Side-chain requirements for a nanobody against an Spx/MgsR regulator

The site on this Spx/MgsR family transcriptional regulator mixes leucines and methionines with glutamates, lysines and polar loops. A binder must cover the hydrophobic groups while leaving their polar neighbours either water or a hydrogen-bonding partner. All structures and binding effects described here are computed, not measured, and reflect how a structure prediction model judges the interface.

Target sequence: MSYLFVEYPKCTTCKRAKKWLDDHEVDYEDRHIVEKNPTAEELQKWIEKSELPIKKFFNTSGILYKEMNLSQKLKTLSEEEQIELLATNGMLVKRPILVGEDFVLVGFRDEAVWKETLKVNND

Starting nanobody: QWQLVESGGGLVQAGGSLRLSCTASGFTFSNKVMGWYRQTAGNEREWVAFILNPDFRVYADSVKGRFTISRDNAKNTVYLQMNSLKPEDTAVYYCAALGKRMRSLSWGQGTPVTVSS

The two are predicted to dock like this:
Amino acid sequence: MSYLFVEYPKCTTCKRAKKWLDDHEVDYEDRHIVEKNPTAEELQKWIEKSELPIKKFFNTSGILYKEMNLSQKLKTLSEEEQIELLATNGMLVKRPILVGEDFVLVGFRDEAVWKETLKVNND
Amino acid sequence: QWQLVESGGGLVQAGGSLRLSCTASGFTFSNKVMGWYRQTAGNEREWVAFILNPDFRVYADSVKGRFTISRDNAKNTVYLQMNSLKPEDTAVYYCAALGKRMRSLSWGQGTPVTVSS
Repeated sequence: MSYLFVEYPKCTTCKRAKKWLDDHEVDYEDRHIVEKNPTAEELQKWIEKSELPIKKFFNTSGILYKEMNLSQKLKTLSEEEQIELLATNGMLVKRPILVGEDFVLVGFRDEAVWKETLKVNND
Repeated sequence: QWQLVESGGGLVQAGGSLRLSCTASGFTFSNKVMGWYRQTAGNEREWVAFILNPDFRVYADSVKGRFTISRDNAKNTVYLQMNSLKPEDTAVYYCAALGKRMRSLSWGQGTPVTVSS
């Protein structure tokens, strides 16, 4: 099974996640979050599969999030509008994202979540 | 290179109206977020409005009901219709654009608006 790894190569967190995937011999397709940014249809499916709030898919520490004042304005947008906004520019999207058949993981703060989800020592 | 050029600023009496225009060259507006910001001396730029399409327009609370953002993709132009102007609307108004591959907003040079009481 090959996973989809959506990432920004210059992001330190993405580099750590990629190294972790490589060290554990996880098979994945590498996708550049800016050059091949997520579509609205993909985001809709990924948000549903992740069971995470849509806000978790926003890069809330990013320059664009701050410049566009999104911390105050997202609450006035419908979920459909938020997805449409995320699809305009990959730098608005939280990275990395790992897409599997039965899961979507967003961010790489604690590798233990990835280890348990992927079951890299078994299955 | 990209270039954003604002026009339409000036001096207007309170209660009056102005229409700002922003025209892009070097790239197209299609599928780009376009917006208007404003800045008074000594303060950070304040968001005013942005638009993706006719059904997706967002406004700051301070301008809701008075300002309308619109776009003409064929002319690569975004507009800000400002009605019922108040002295607190006095600022330099900046056009902003976000392209698919941009890491931050692109800015125009600004057009000053002065609303006299």

Numbering is sequential along each chain. Initially, the nanobody's CDR2 lies against target Leu77 and the helix carrying Glu84, CDR3 reaches target Asn89 and Glu67, and CDR1 and the framework add further contacts. Each step modifies the best design so far, called the incumbent.

1. L98V with S104M, both in CDR3, is predicted to be strongly deleterious. Binder Leu98 originally rests against target Leu64, Met68 and Asn89, whereas Ser104 only grazes the surface. The variant has no reliable pose; valine may be too short, or methionine too bulky.

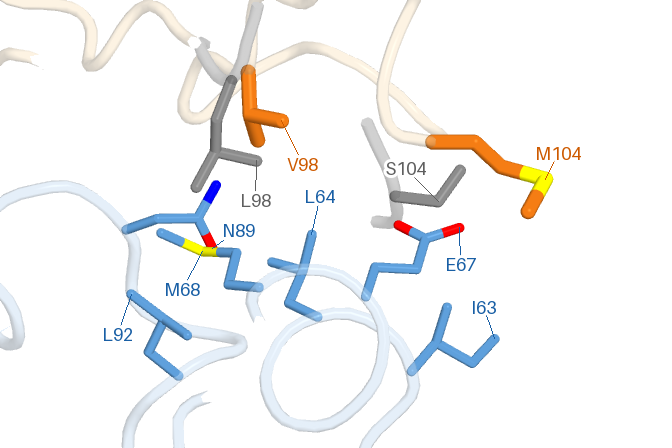
L98V and S104M near target Leu64, Glu67 and Asn89, with old side chains gray, new ones orange and target residues blue. Only one of the repeated predictions is pictured each time, with dashes for its possible hydrogen bonds; only those that persist from model to model count as bonds in the text.

2. K100Y, in CDR3, makes predicted affinity fall sharply. The lysine contacts and hydrogen-bonds to target Asn37, while its backbone bonds to target Asn89. No dependable complex emerges with tyrosine, whose rigid ring may fit poorly where a flexible, charged chain lay.

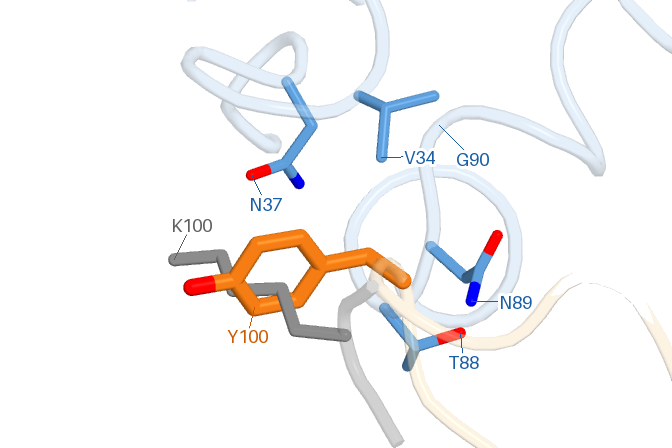
K100Y beside target Val34, Asn37 and Asn89.

3. L98I with G99N has a large negative predicted effect. Isoleucine reshapes a hydrophobic CDR3 contact, and asparagine adds a side chain where the backbone bonds to target Asn89. Either could explain why the variant cannot be placed reliably.

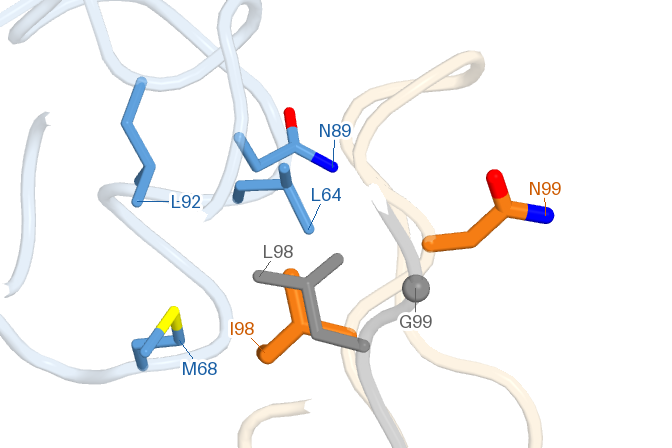
L98I and G99N near target Leu64, Met68 and Asn89.

4. With M102N and L105V, the nanobody is predicted to bind far more weakly. These CDR3 positions originally make backbone hydrogen bonds to target Asn89 and Glu67, respectively. The new geometry is uncertain, but altered side chains could disturb the loop conformation that aligns those bonds.

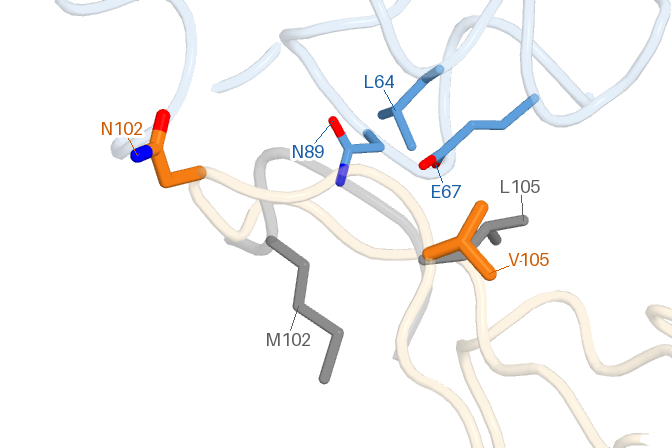
M102N and L105V near target Leu64, Glu67 and Asn89.

5. G99S is predicted to be severely deleterious. Serine could in principle keep the backbone bond to target Asn89, yet no convincing pose results. This isolated substitution suggests that the loop needs glycine's small size or unusual backbone freedom.

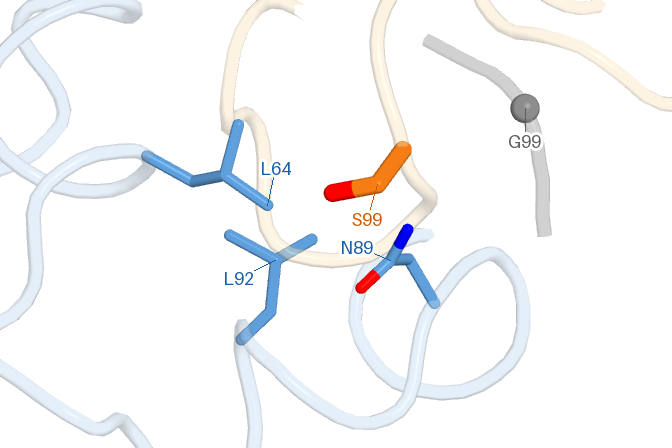
G99S beside target Leu64, Asn89 and Leu92.

6. G99H with L105Y lowers predicted affinity greatly. Rings replace both the glycine bonded to target Asn89 and the leucine lying against target Glu67, leaving the binding mode unresolved. Given step 5, losing glycine may be explanation enough.

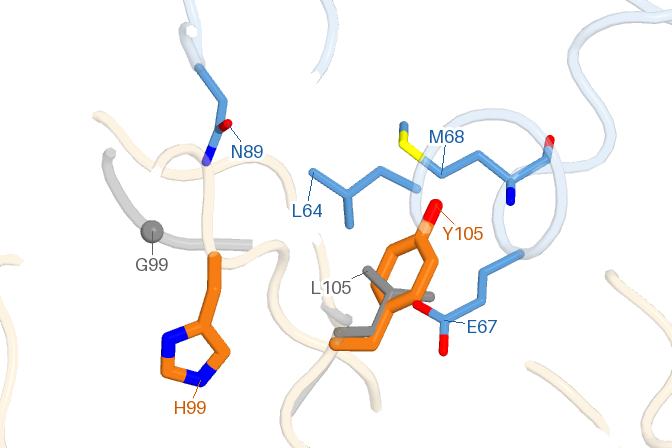
G99H and L105Y near target Glu67, Met68 and Asn89.

7. F56T, in CDR2, is predicted to be beneficial and gives the new incumbent. Phenylalanine spans target Leu77, Glu81, Glu84 and Leu85; threonine contacts just Glu84, but hydrogen-bonds to it. A small hydroxyl-bearing residue plausibly suits this acidic edge better. Elsewhere, binder Trp47, Phe50 and Val58 gain packing, although Lys100 loses its bond to target Asn37.

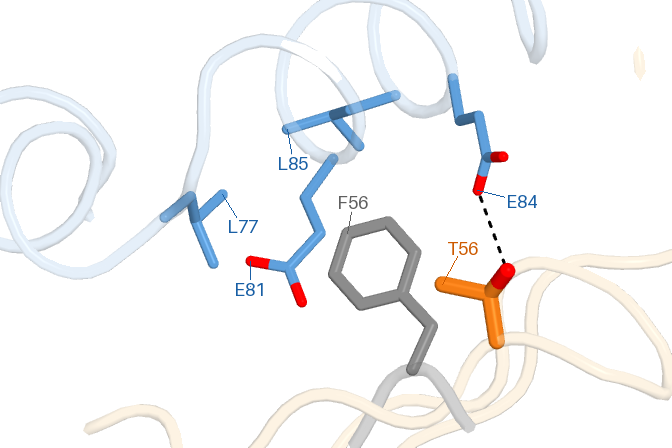
F56T among target Leu77, Glu81, Glu84 and Leu85.

8. For G99Y, the predicted effect is strongly negative. Replacing the glycine that bonds to target Asn89 again yields no trustworthy pose. Small and large replacements fare alike, consistent with a turn that tolerates no side chain.

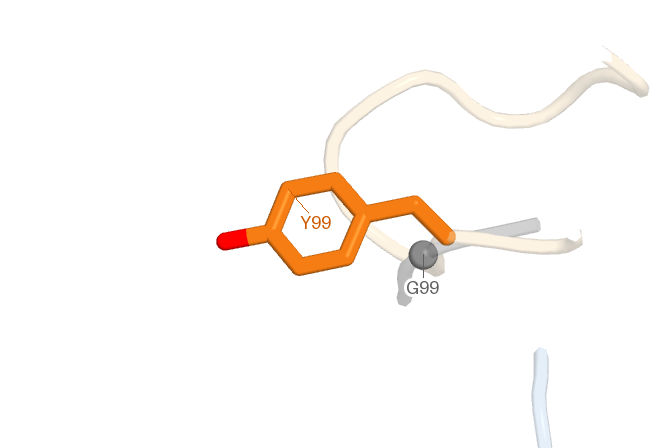
G99Y, with no target residue near enough to draw.

9. With V58I in CDR2 and R101Y in CDR3, predicted affinity rises, and both are carried forward. Isoleucine keeps valine's contacts with target Leu77 and Glu81, perhaps filling the space better. Tyrosine settles against target Glu35, which arginine only brushes. In the framework, Glu46 gains a salt bridge to target Lys73, and Trp47 shifts from target Leu77 to Met68. Neither substitution can be credited alone.

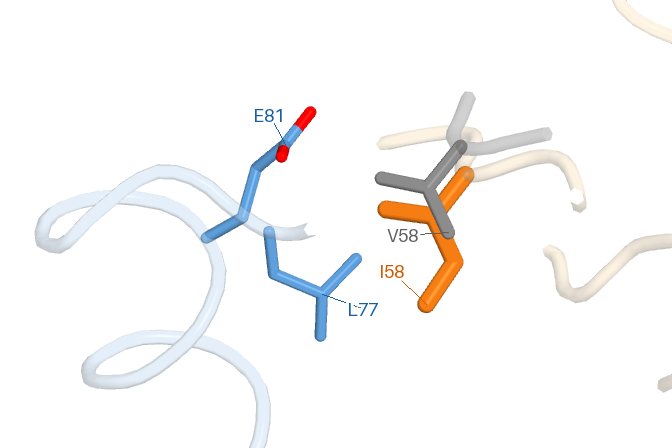
V58I beside target Leu77 and Glu81.

10. V33I in CDR1 with K100S in CDR3 is predicted to weaken binding greatly. In the incumbent, Val33 touches target Thr88, while Lys100 lies along target Glu35 and bonds to its backbone. Crowding by isoleucine or serine's short reach could be responsible, but the variant's pose is too uncertain to tell.

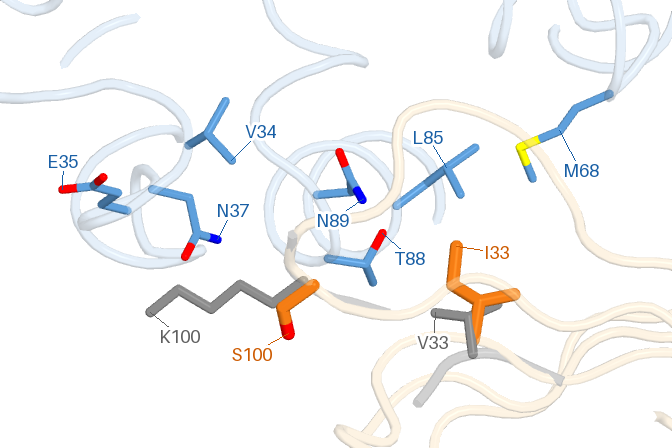
V33I and K100S near target Glu35, Thr88 and Asn89.

11. L98F with Y101D is predicted to be deleterious. Phenylalanine retains contact with target Leu64 and Asn89 and adds Thr88, but binder Gly99 loses its backbone bond. Aspartate gives up tyrosine's contact with target Glu35. Both loop displacement and charge repulsion are plausible.

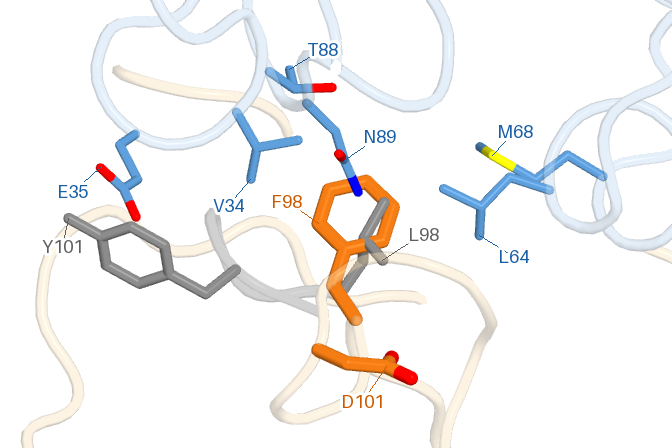
L98F and Y101D near target Glu35, Leu64 and Thr88.

12. Y101K with L105A brings a steep fall in predicted affinity. Lysine forms a salt bridge with target Glu35, while alanine keeps the backbone bond to target Glu67 but loses leucine's packing there. Framework Tyr37 and Trp47 also lose hydrogen bonds to the target backbone. The new charge pair apparently cannot compensate.

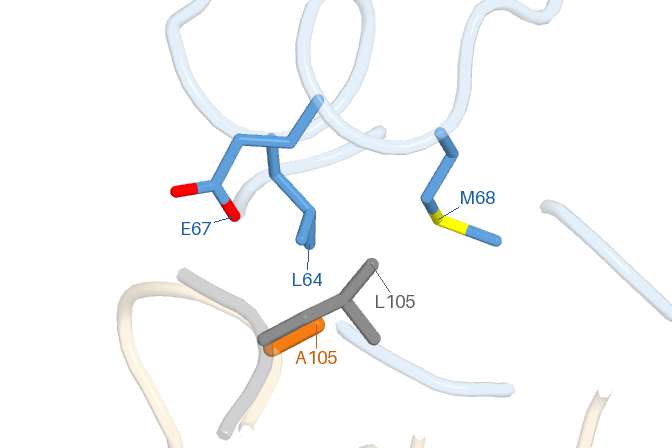
L105A beside target Leu64, Glu67 and Met68.

13. The variant carrying I58V and Y101E is predicted to bind more weakly. Valine still reaches target Leu77 and Glu81, but glutamate scarcely meets target Glu35, possibly because like charges repel. Binder Trp47 also returns from target Met68 to Leu77, undoing a shift seen in step 9.

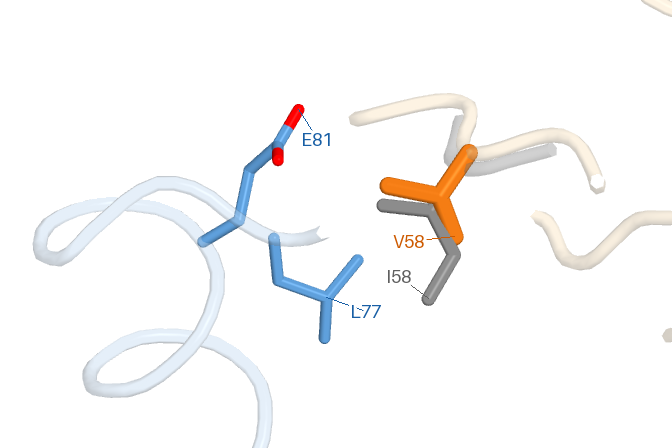
I58V beside target Leu77 and Glu81.

14. M102Q is predicted to be highly deleterious. The backbone bond to target Asn89 disappears, and glutamine merely skims target Ile63. Methionine may help shape CDR3 in a way that a polar residue cannot, although the contacts do not show how.

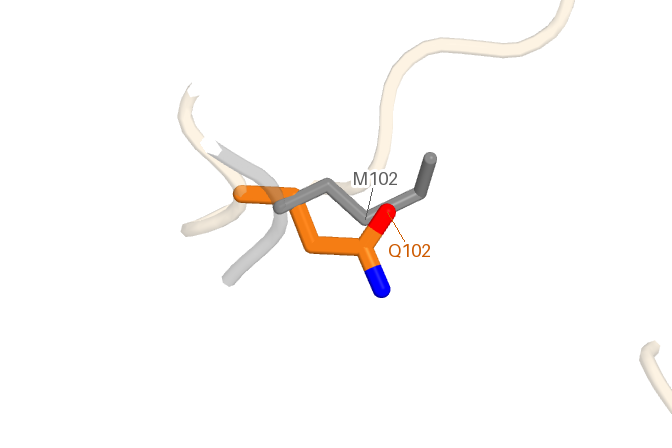
M102Q, with the earlier binder laid onto the new pose and no target residue within drawing distance.

15. S104W with L105N has a strongly negative predicted effect. A bulky ring replaces a marginally contacting CDR3 serine, and an amide replaces the leucine against target Glu67. Without a credible pose, crowding cannot be distinguished from lost packing.

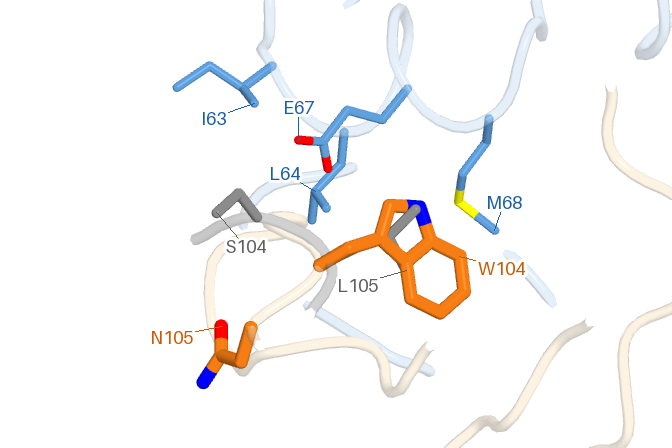
S104W and L105N near target Ile63, Leu64 and Glu67.

16. With D55R in CDR2 and R103I in CDR3, the design is predicted to bind more tightly and becomes the incumbent. Arg55 lightly touches target Glu84, whereas aspartate has no stable contact. Ile103 rests on target Met91, which arginine only grazes. Binder Asn53 and Arg45 gain hydrogen bonds to target Glu84 and Asn69, respectively. Better charge matching and hydrophobic packing may both contribute.

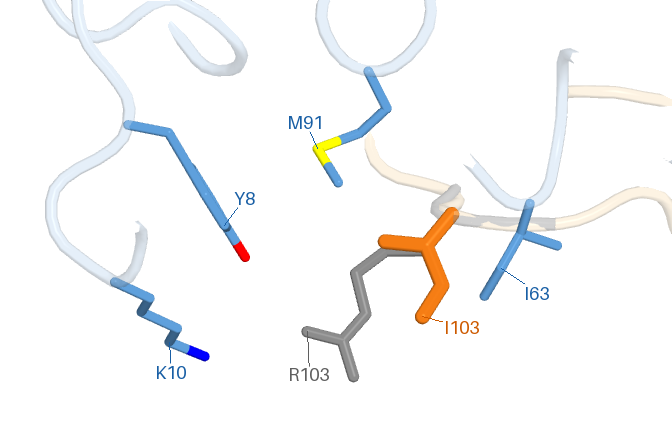
R103I among target Tyr8, Lys10, Ile63 and Met91.

17. L98S with Y101S reduces predicted affinity drastically. Ser98 hydrogen-bonds to target Asn89 but gives up packing on Leu64, and Ser101 loses target Glu35. Backbone bonds from binder Arg45, Trp47 and Lys100 also vanish, suggesting that the larger side chains help seat the wider interface.

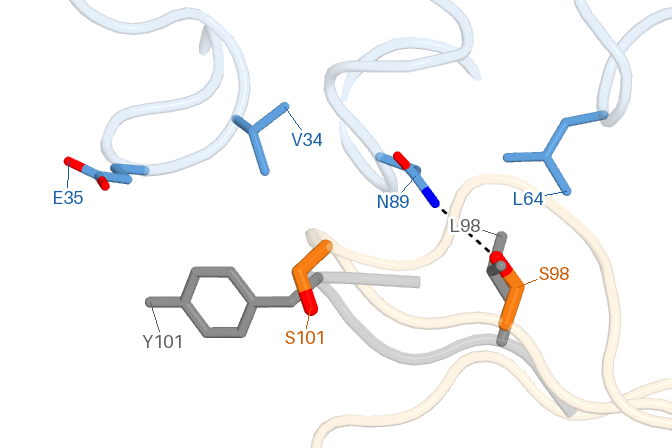
L98S and Y101S near target Glu35, Leu64 and Asn89.

The best design is that of step 16, which carries D55R, F56T, V58I, R101Y and R103I. Its interface is modelled with confidence, and it is predicted to bind far more tightly than the starting nanobody.

Final sequence: QWQLVESGGGLVQAGGSLRLSCTASGFTFSNKVMGWYRQTAGNEREWVAFILNPRTRIYADSVKGRFTISRDNAKNTVYLQMNSLKPEDTAVYYCAALGKYMISLSWGQGTPVTVSS

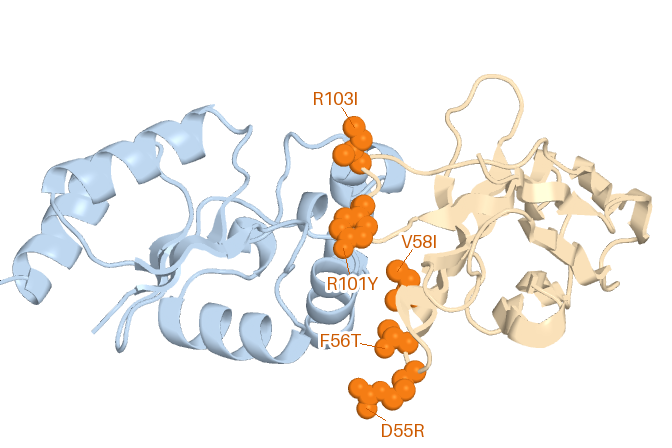
The final complex, with the target pale blue, the binder pale orange and side chains differing from the start as orange spheres.

The predictions favor a CDR3 that presents the backbone of residues 99, 100 and 102 to target Asn89. Single substitutions support keeping glycine at 99, a long flexible lysine at 100 and methionine at 102. Leucines at binder 98 and 105 supply packing against target Leu64 and Glu67, though the evidence for them comes only from paired substitutions. Framework Tyr37, Glu46 and Trp47 extend the interface along the target from Glu67 to Lys73.

Near target Glu84, the predictions favor a small hydrogen-bonding residue at binder 56 over an aromatic ring. Paired substitutions also support arginine at 55, isoleucine at 58 and 103, and tyrosine at 101. They argue against any side chain at 99, acidic residues facing target Glu35, and trading established packing for an isolated salt bridge or hydrogen bond.